Q: What surface of the target does the binder cover?

A: The target is DNA polymerase III subunit delta from Hyphomonadaceae. The binder, a 68-residue minibinder, covers a helical patch near its C-terminus and neighboring loops and strands. All structures and outcomes here are computed, not measured.

Q: These are the starting sequences.

Target: MSQTPAYPMQGHASAQERFMAALASGRLHHGWIVEGPSGIGKSLFVRRLAAHILGAASPDAGLGDPVMQKVAAGSHPDLKWVTLELNEKGQLRKDISVDQVRGLNHFFSLRPGLSGWRVGVIDAIDQSNRSGMNALLKTLEEPPDRSILFLINHGSIQILPTLKSRCQTLRLSRLDDDQTSAILAAHEALDPMLVKASMGRPGYGLDILEKGGLDAIRSAQALLQSLRQPKSQTAAVALAAAGQSEAALSIFTDMVLGWVALQAETDPRYGKVWLDLHEVRAVSKELALTPIQAATKLYSVLQLGLKSNEEVS

Binder: SKQKRKEAIFLAPAAQQFNPGMPIEDQVKELTKKLREYMKEHPGEGFTEKDLEKVIKKFKKVLERLRQ

Modelled complex:
Amino acid sequence: MSQTPAYPMQGHASAQERFMAALASGRLHHGWIVEGPSGIGKSLFVRRLAAHILGAASPDAGLGDPVMQKVAAGSHPDLKWVTLELNEKGQLRKDISVDQVRGLNHFFSLRPGLSGWRVGVIDAIDQSNRSGMNALLKTLEEPPDRSILFLINHGSIQILPTLKSRCQTLRLSRLDDDQTSAILAAHEALDPMLVKASMGRPGYGLDILEKGGLDAIRSAQALLQSLRQPKSQTAAVALAAAGQSEAALSIFTDMVLGWVALQAETDPRYGKVWLDLHEVRAVSKELALTPIQAATKLYSVLQLGLKSNEEVS
Amino acid sequence: SKQKRKEAIFLAPAAQQFNPGMPIEDQVKELTKKLREYMKEHPGEGFTEKDLEKVIKKFKKVLERLRQ
């Protein structure tokens, strides 16, 4: 990798400023939780801060900076990045193991080679079990000199209160459409439809594209446009597309829920529709409905909610 | 009905603030604050703490089911 200009860092300036202020004050906390929705660039955000701690001129230093080069290449000796490992078949393991966390604790016990600092990252702590989280407590209670631990949290589980009480939290928000567009463009994936479907999570947008989910987005948009024409050929075709796979259903469901939440901004009666759609999602899973059955049920609940709201007004 | 209308009004901010990638307790706390502010601004509309508790319970259940 001679160059990595795929995308510059977009967003999160407030969180970066808060961290940099802590660094400048000389009161940098040993443990930091970086949390927010998946797909918003938390890993890149942490890599840039880590590079600066390890000697890069700033988090915004480019690949001309030797420290940034090592961090980007995953080769910096004073950075330990813990994430899900692949098994021998190339599939991600279910959890970050306790042994991986113990390896991180051992890494902190060694002297730094280049920078005088050691930086450890758990990416992501949601993927660690209780034993793994407990293994971090000792390091956070008695942190080695010149060490810092980042815990990336997508929010899928509650972090142990004892772990959280030993950390400072940086909350990262969803990106705006311009920031999302810039990131998708850097991945040669710019599409106005994909920008909207990403809902401020460009990593989710890239996932949609990788799974061939553009048709599911189109089907959701077509259904929403045809809400007052329940028997149209367009609706039937769109439902069939949404029902082709679990991935298509998932994308369709996310689009419908997002649209309903947006309608609730001007018509609060859509709040009930939003809840009803979530109930259908949960019940559909419990009953093991096929994707086409689930898509049809979601659409039917949405149509019924539209008629009910009209009667109330 | 009037009760169903009150519930829908409280659920609209829940839908708008819904963020499955954020800690449940933080989202519950923020929504509770917002609904109490709404009740304070609309005293003649008959919203009660019981109405708030019902909506918070439903919102929390949605978040928990997504985590399973």

Trial 1 makes the binder mutations Leu11→Tyr and Phe18→Asp. What happens?

A: Leu11, in helix 1, rests on target Gly271, Lys272 and Leu275, and loop residue Phe18 on target Trp274 and His278. The calculation strongly disfavors the pair, and no reliable pose emerges. Tyrosine may crowd its site, or aspartate may forfeit aromatic packing.

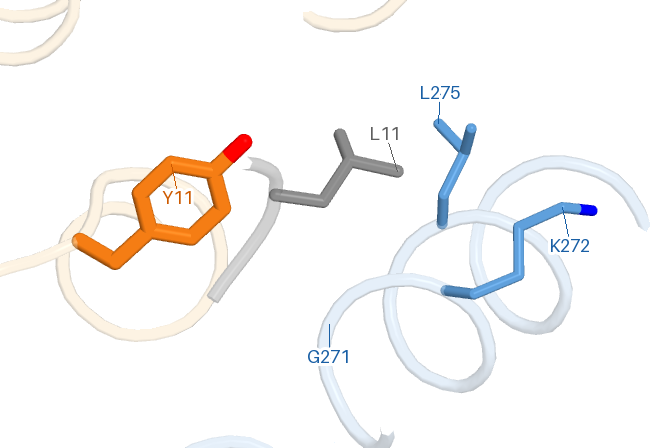
Leu11→Tyr is overlaid on the earlier pose by target Gly271, Lys272 and Leu275, with the old side chain gray, the new orange and the target blue. Each close-up shows one of several predicted models, with close polar atoms joined by dashes; a bond that most other predictions lack is treated as absent in the text.

Q: Trial 2 is Asn19→His.

A: Asn19, in the binder's loop, grazes target Pro37 and Arg174. Histidine is heavily disfavored, leaving the binder's placement uncertain. Its ring may fit poorly there.

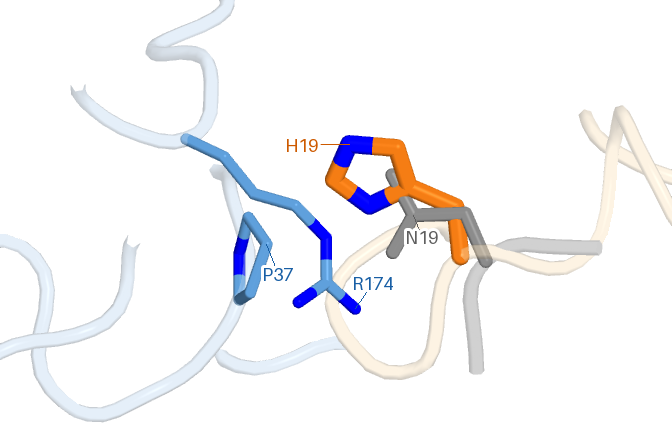
Asn19→His is shown with target Pro37 and Arg174.

Q: What about trial 3, Asn19→Lys with Glu25→Gln?

A: Besides Asn19's light contacts, Glu25 in helix 2 brushes target Gln158. This pair is strongly disfavored and yields no dependable complex. Lysine could repel target Arg174, though its effect is not isolated.

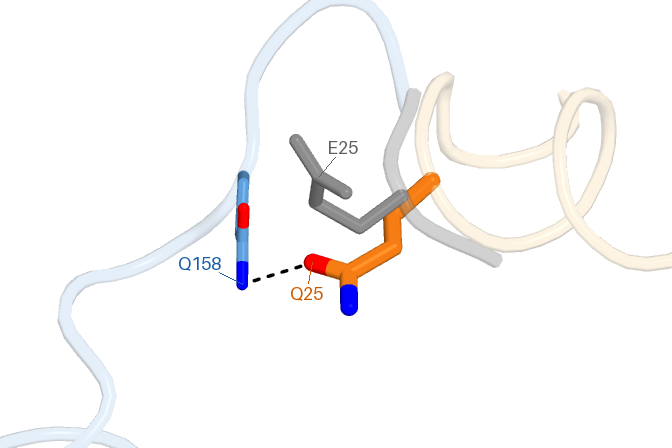
Glu25→Gln appears beside target Gln158.

Q: And Glu7→Leu in trial 4?

A: Glu7, in helix 1, only skims target Lys272. The calculation sharply disfavors leucine and cannot place the binder reliably. Lost charge attraction may contribute, but so faint a contact hardly explains it.

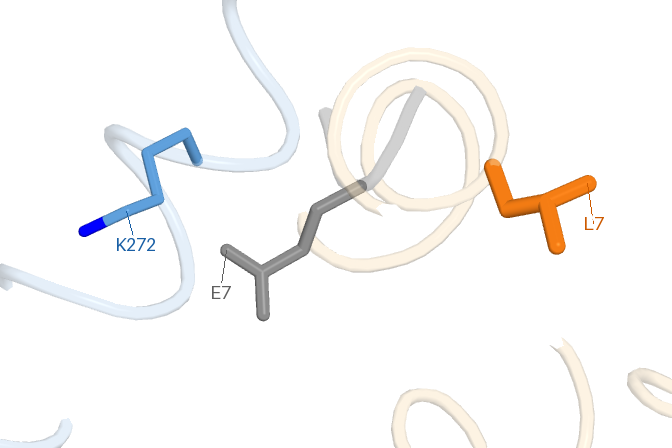
Glu7→Leu is overlaid on the earlier pose near target Lys272.

Q: Trial 5 combines Glu25→Gln and Val62→Thr.

A: Glu25 lies at the edge of target Gln158, while Val62 in helix 3 packs against target His278. The combination is strongly disfavored. Gln25 stays peripheral, and Thr62 touches target Leu275, His278 and Glu279, hydrogen-bonding to the last. However, binder Arg65 loses its salt bridge to Glu279, and binder Met22 and Pro23 leave target Arg171 and Glu35. The new bond may not repay those losses.

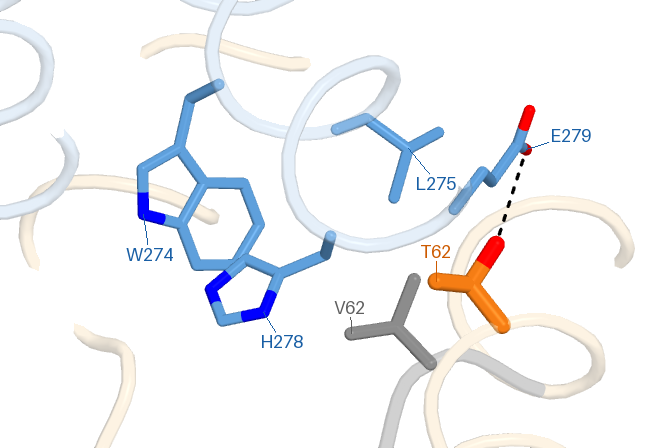
Val62→Thr is shown among target Trp274, Leu275, His278 and Glu279.

Q: How does Ala12→Leu fare in trial 6?

A: Ala12, in helix 1, sits against target Pro268. Leucine is heavily disfavored, with no trustworthy pose. The space probably suits only a small side chain.

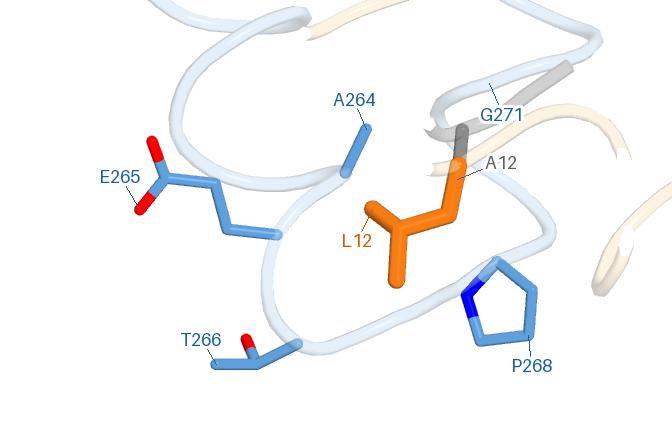
Ala12→Leu is shown near target Ala264, Glu265 and Pro268.

Q: Trial 7 is Gly21→Arg.

A: This loop glycine lightly touches target Gly36, Pro37, His154 and Gly155. The calculation strongly disfavors arginine and settles on no clear arrangement. The loop may need glycine's compactness or backbone freedom.

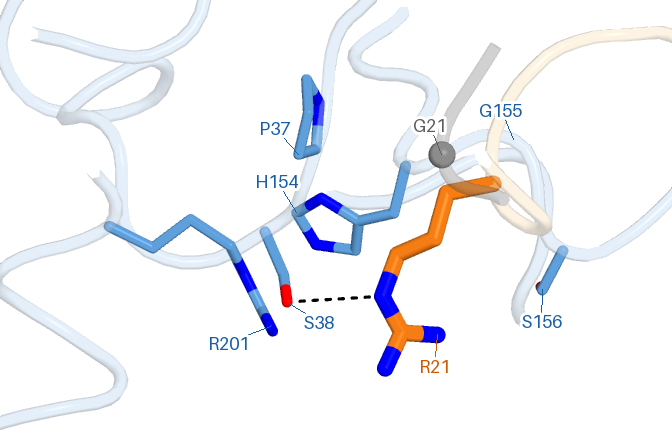
Gly21→Arg appears among target Pro37, His154, Gly155 and Arg201.

Q: What does Leu66→Asp do in trial 8?

A: Leu66, in helix 3, leans on target Arg281. Aspartate is favored by the calculation, and this design becomes the current lead, replacing the starting sequence. Asp66 forms a salt bridge with Arg281, and binder Val62 gains packing on target Trp274. A carboxylate plausibly complements arginine better than leucine does.

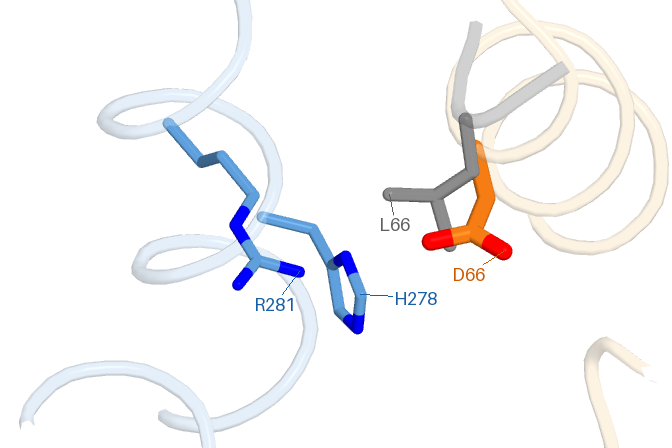
Leu66→Asp is shown with target His278 and Arg281.

Q: Trial 9 pairs Leu11→Gln with Arg67→Lys.

A: Leu11 covers target Gly271, Lys272 and Leu275. Arg67, in helix 3, touches target Ser156 and hydrogen-bonds to the backbone of target Gly155. Against the current lead, the pair is strongly disfavored, and its pose is unresolved. Glutamine may weaken nonpolar packing, or lysine may miss the hydrogen bond.

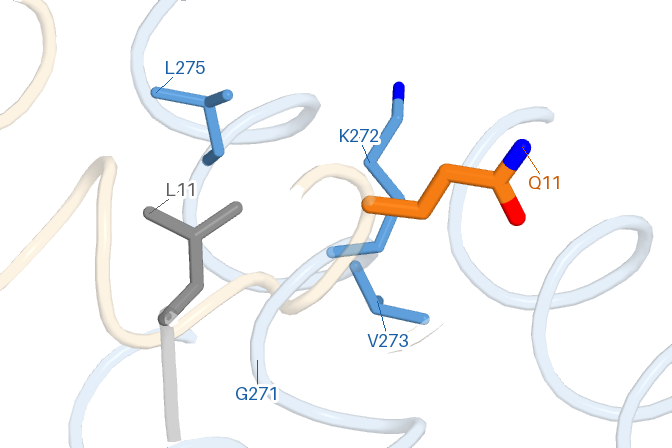
Leu11→Gln is overlaid on the earlier pose by target Gly271, Lys272 and Leu275.

Q: And trial 10, Glu30→Asp?

A: Glu30, in helix 2, has no persistent target contact. The calculation is essentially indifferent, so the current lead stays. Asp30 makes no steady contact either and keeps the charge, which likely explains the tie.

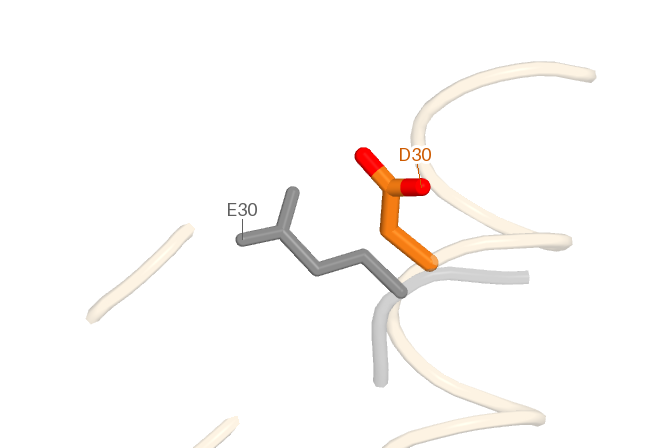
Glu30→Asp is shown with no target residue close enough to draw.

Q: Trial 11 brings Glu7→Lys together with Leu11→Gln.

A: Glu7 borders target Lys272, within the patch Leu11 covers. Together they are heavily disfavored, and no credible pose results. Lys7 could repel Lys272, and Gln11 adds polarity where packing seems to matter, but their effects cannot be separated.

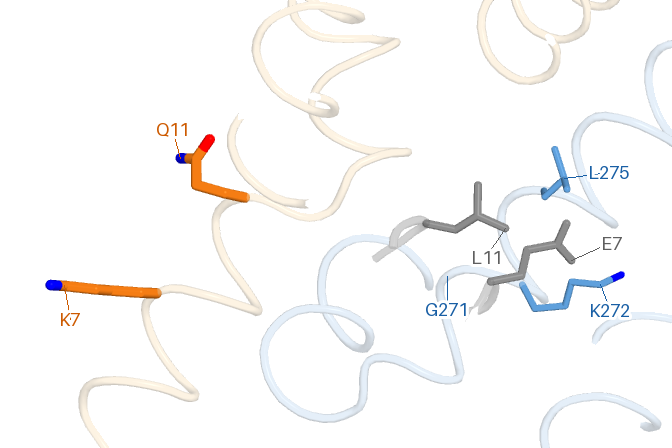
Glu7→Lys and Leu11→Gln are overlaid on the earlier pose by target Gly271, Lys272 and Leu275.

Q: What about Met22→Ile in trial 12?

A: Met22, in the loop, lies against target Arg171. Isoleucine is neither favored nor disfavored and is not kept. It preserves that packing, while binder Asp26 gains a salt bridge to target Lys164. Either nonpolar side chain seems adequate.

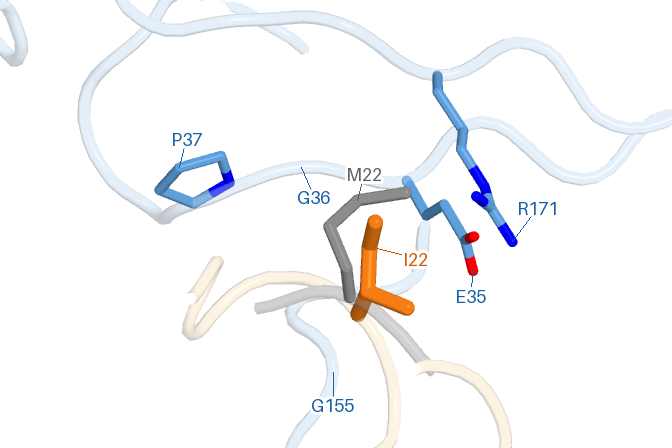
Met22→Ile is shown near target Glu35, Pro37 and Arg171.

Q: Trial 13 makes Gln16→Leu and Glu25→Tyr.

A: Gln16, in helix 1, hydrogen-bonds to the backbone of target Ala264 and touches target Glu265; Glu25 just reaches target Gln158. The calculation strongly disfavors this variant. Leu16 packs on Ala264 and Glu265 but cannot make that bond. Tyr25 packs on Gln158, binder Pro23 gains target Gly155, and binder Met22 loses target Arg171. The added packing may not replace the lost bond or Glu25's charge.

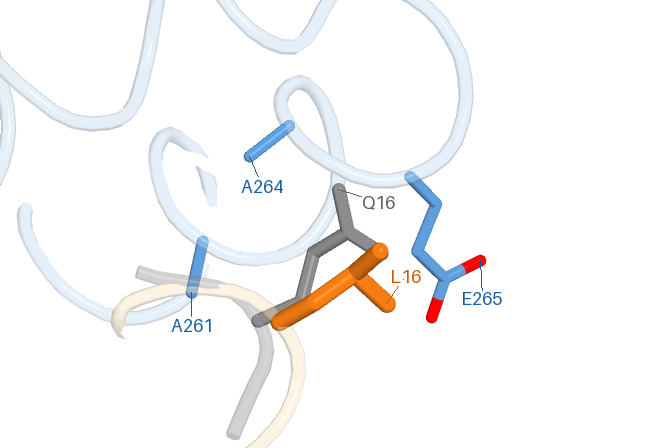
Gln16→Leu appears with target Ala261, Ala264 and Glu265.

Q: How about trial 14, Asn19→Glu with Asp26→Thr?

A: Asn19 grazes target Pro37 and Arg174, and Asp26 in helix 2 forms a salt bridge with target Arg171. The pair is favored, joining Asp66 in the current lead. Glu19 packs on Pro37 and Arg174 and makes a salt bridge with the arginine, while Thr26 only brushes target Glu35, Lys164 and Arg171. Binder Pro20 gains a backbone hydrogen bond with target Ser38, and binder Met22 settles onto target Gly36 and Pro37.

An acid beside Arg174 plausibly supplies what histidine and lysine cannot. Removing Asp26 may also ease repulsion from Glu35, so neither mutation earns the credit alone.

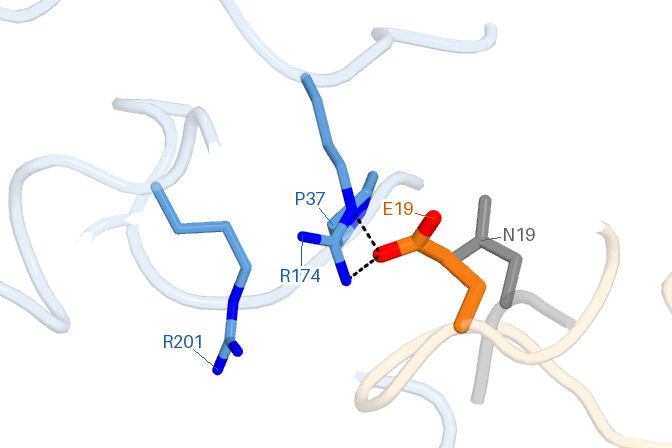
Asn19→Glu is shown with target Pro37, Arg174 and Arg201.

Q: Trial 15 is Ala15→Asn with Phe59→Val.

A: Ala15, in helix 1, nestles against target Ala261 and Trp274, and Phe59 in helix 3 meets the same tryptophan. These mutations are strongly disfavored, with no reliable docking. Asparagine may crowd a nonpolar spot, or valine may fall short of the ring.

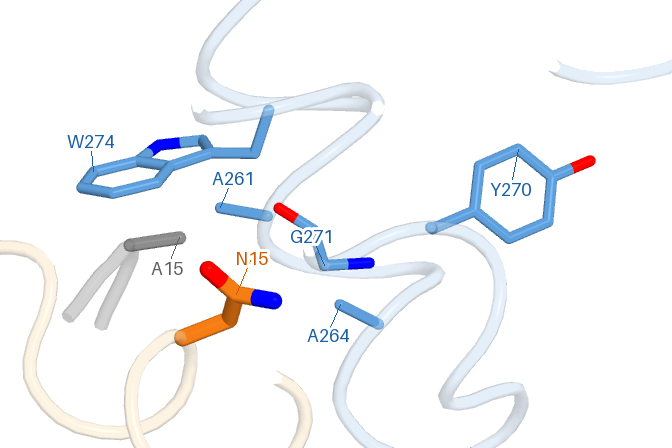
Ala15→Asn appears among target Ala261, Ala264 and Trp274.

Q: And Ala14→Gln with Glu30→Arg in trial 16?

A: Ala14, in helix 1, skims target Trp274. In the current lead, Glu30 now forms a salt bridge with target Arg171. The calculation heavily disfavors the pair and leaves the pose uncertain. Arg30 would likely repel Arg171, and Gln14 may be too bulky.

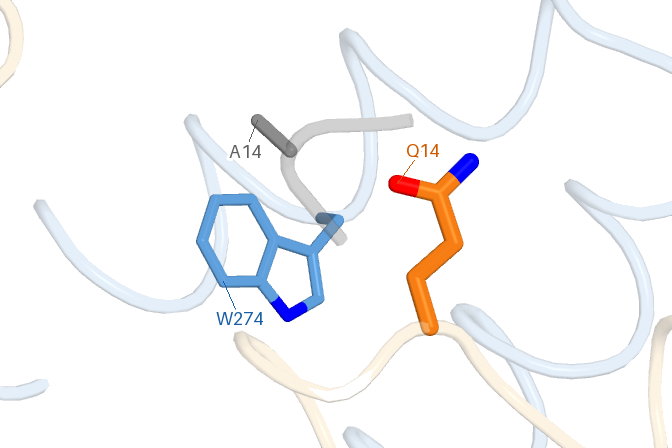
Ala14→Gln is overlaid on the earlier pose beside target Trp274.

Q: Which design comes out best?

A: The trial 14 design, carrying Asn19→Glu, Asp26→Thr and Leu66→Asp, is strongly favored over the start and has a confidently predicted interface. The Asp66 salt bridge is not among its modelled contacts, however, so that mutation's lasting role is unclear.

Final binder: SKQKRKEAIFLAPAAQQFEPGMPIETQVKELTKKLREYMKEHPGEGFTEKDLEKVIKKFKKVLERDRQ

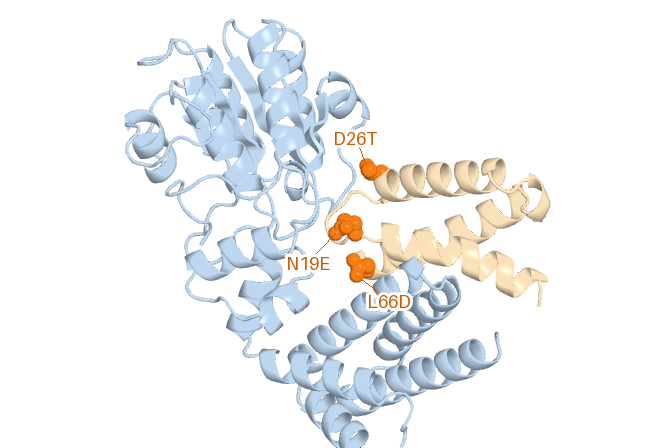
The final complex shows the target in pale blue, the binder in pale orange and the mutated side chains as orange spheres.

Q: What does this target want from a binder?

A: The predictions favor nonpolar packing around target Trp274, Leu275 and His278, supplied by binder Leu11, Ala15, Phe18, Phe59 and Val62, although these positions are only changed in pairs. They favor small residues at binder positions 12 and 21, and accept methionine or isoleucine at 22.

Around that core, they favor complementary charges: binder Glu19 by target Arg174, Glu30 by target Arg171, Arg65 by target Glu279 and Glu286, and, less certainly, Asp66 near target Arg281. Binder Pro20 and Arg67 add hydrogen bonds to the target's backbone.

The predictions argue against bulk in tight spots, polar replacements in the core and positive charges facing target arginines. They also caution against assuming that lightly touching residues, such as binder Glu7, are free to change.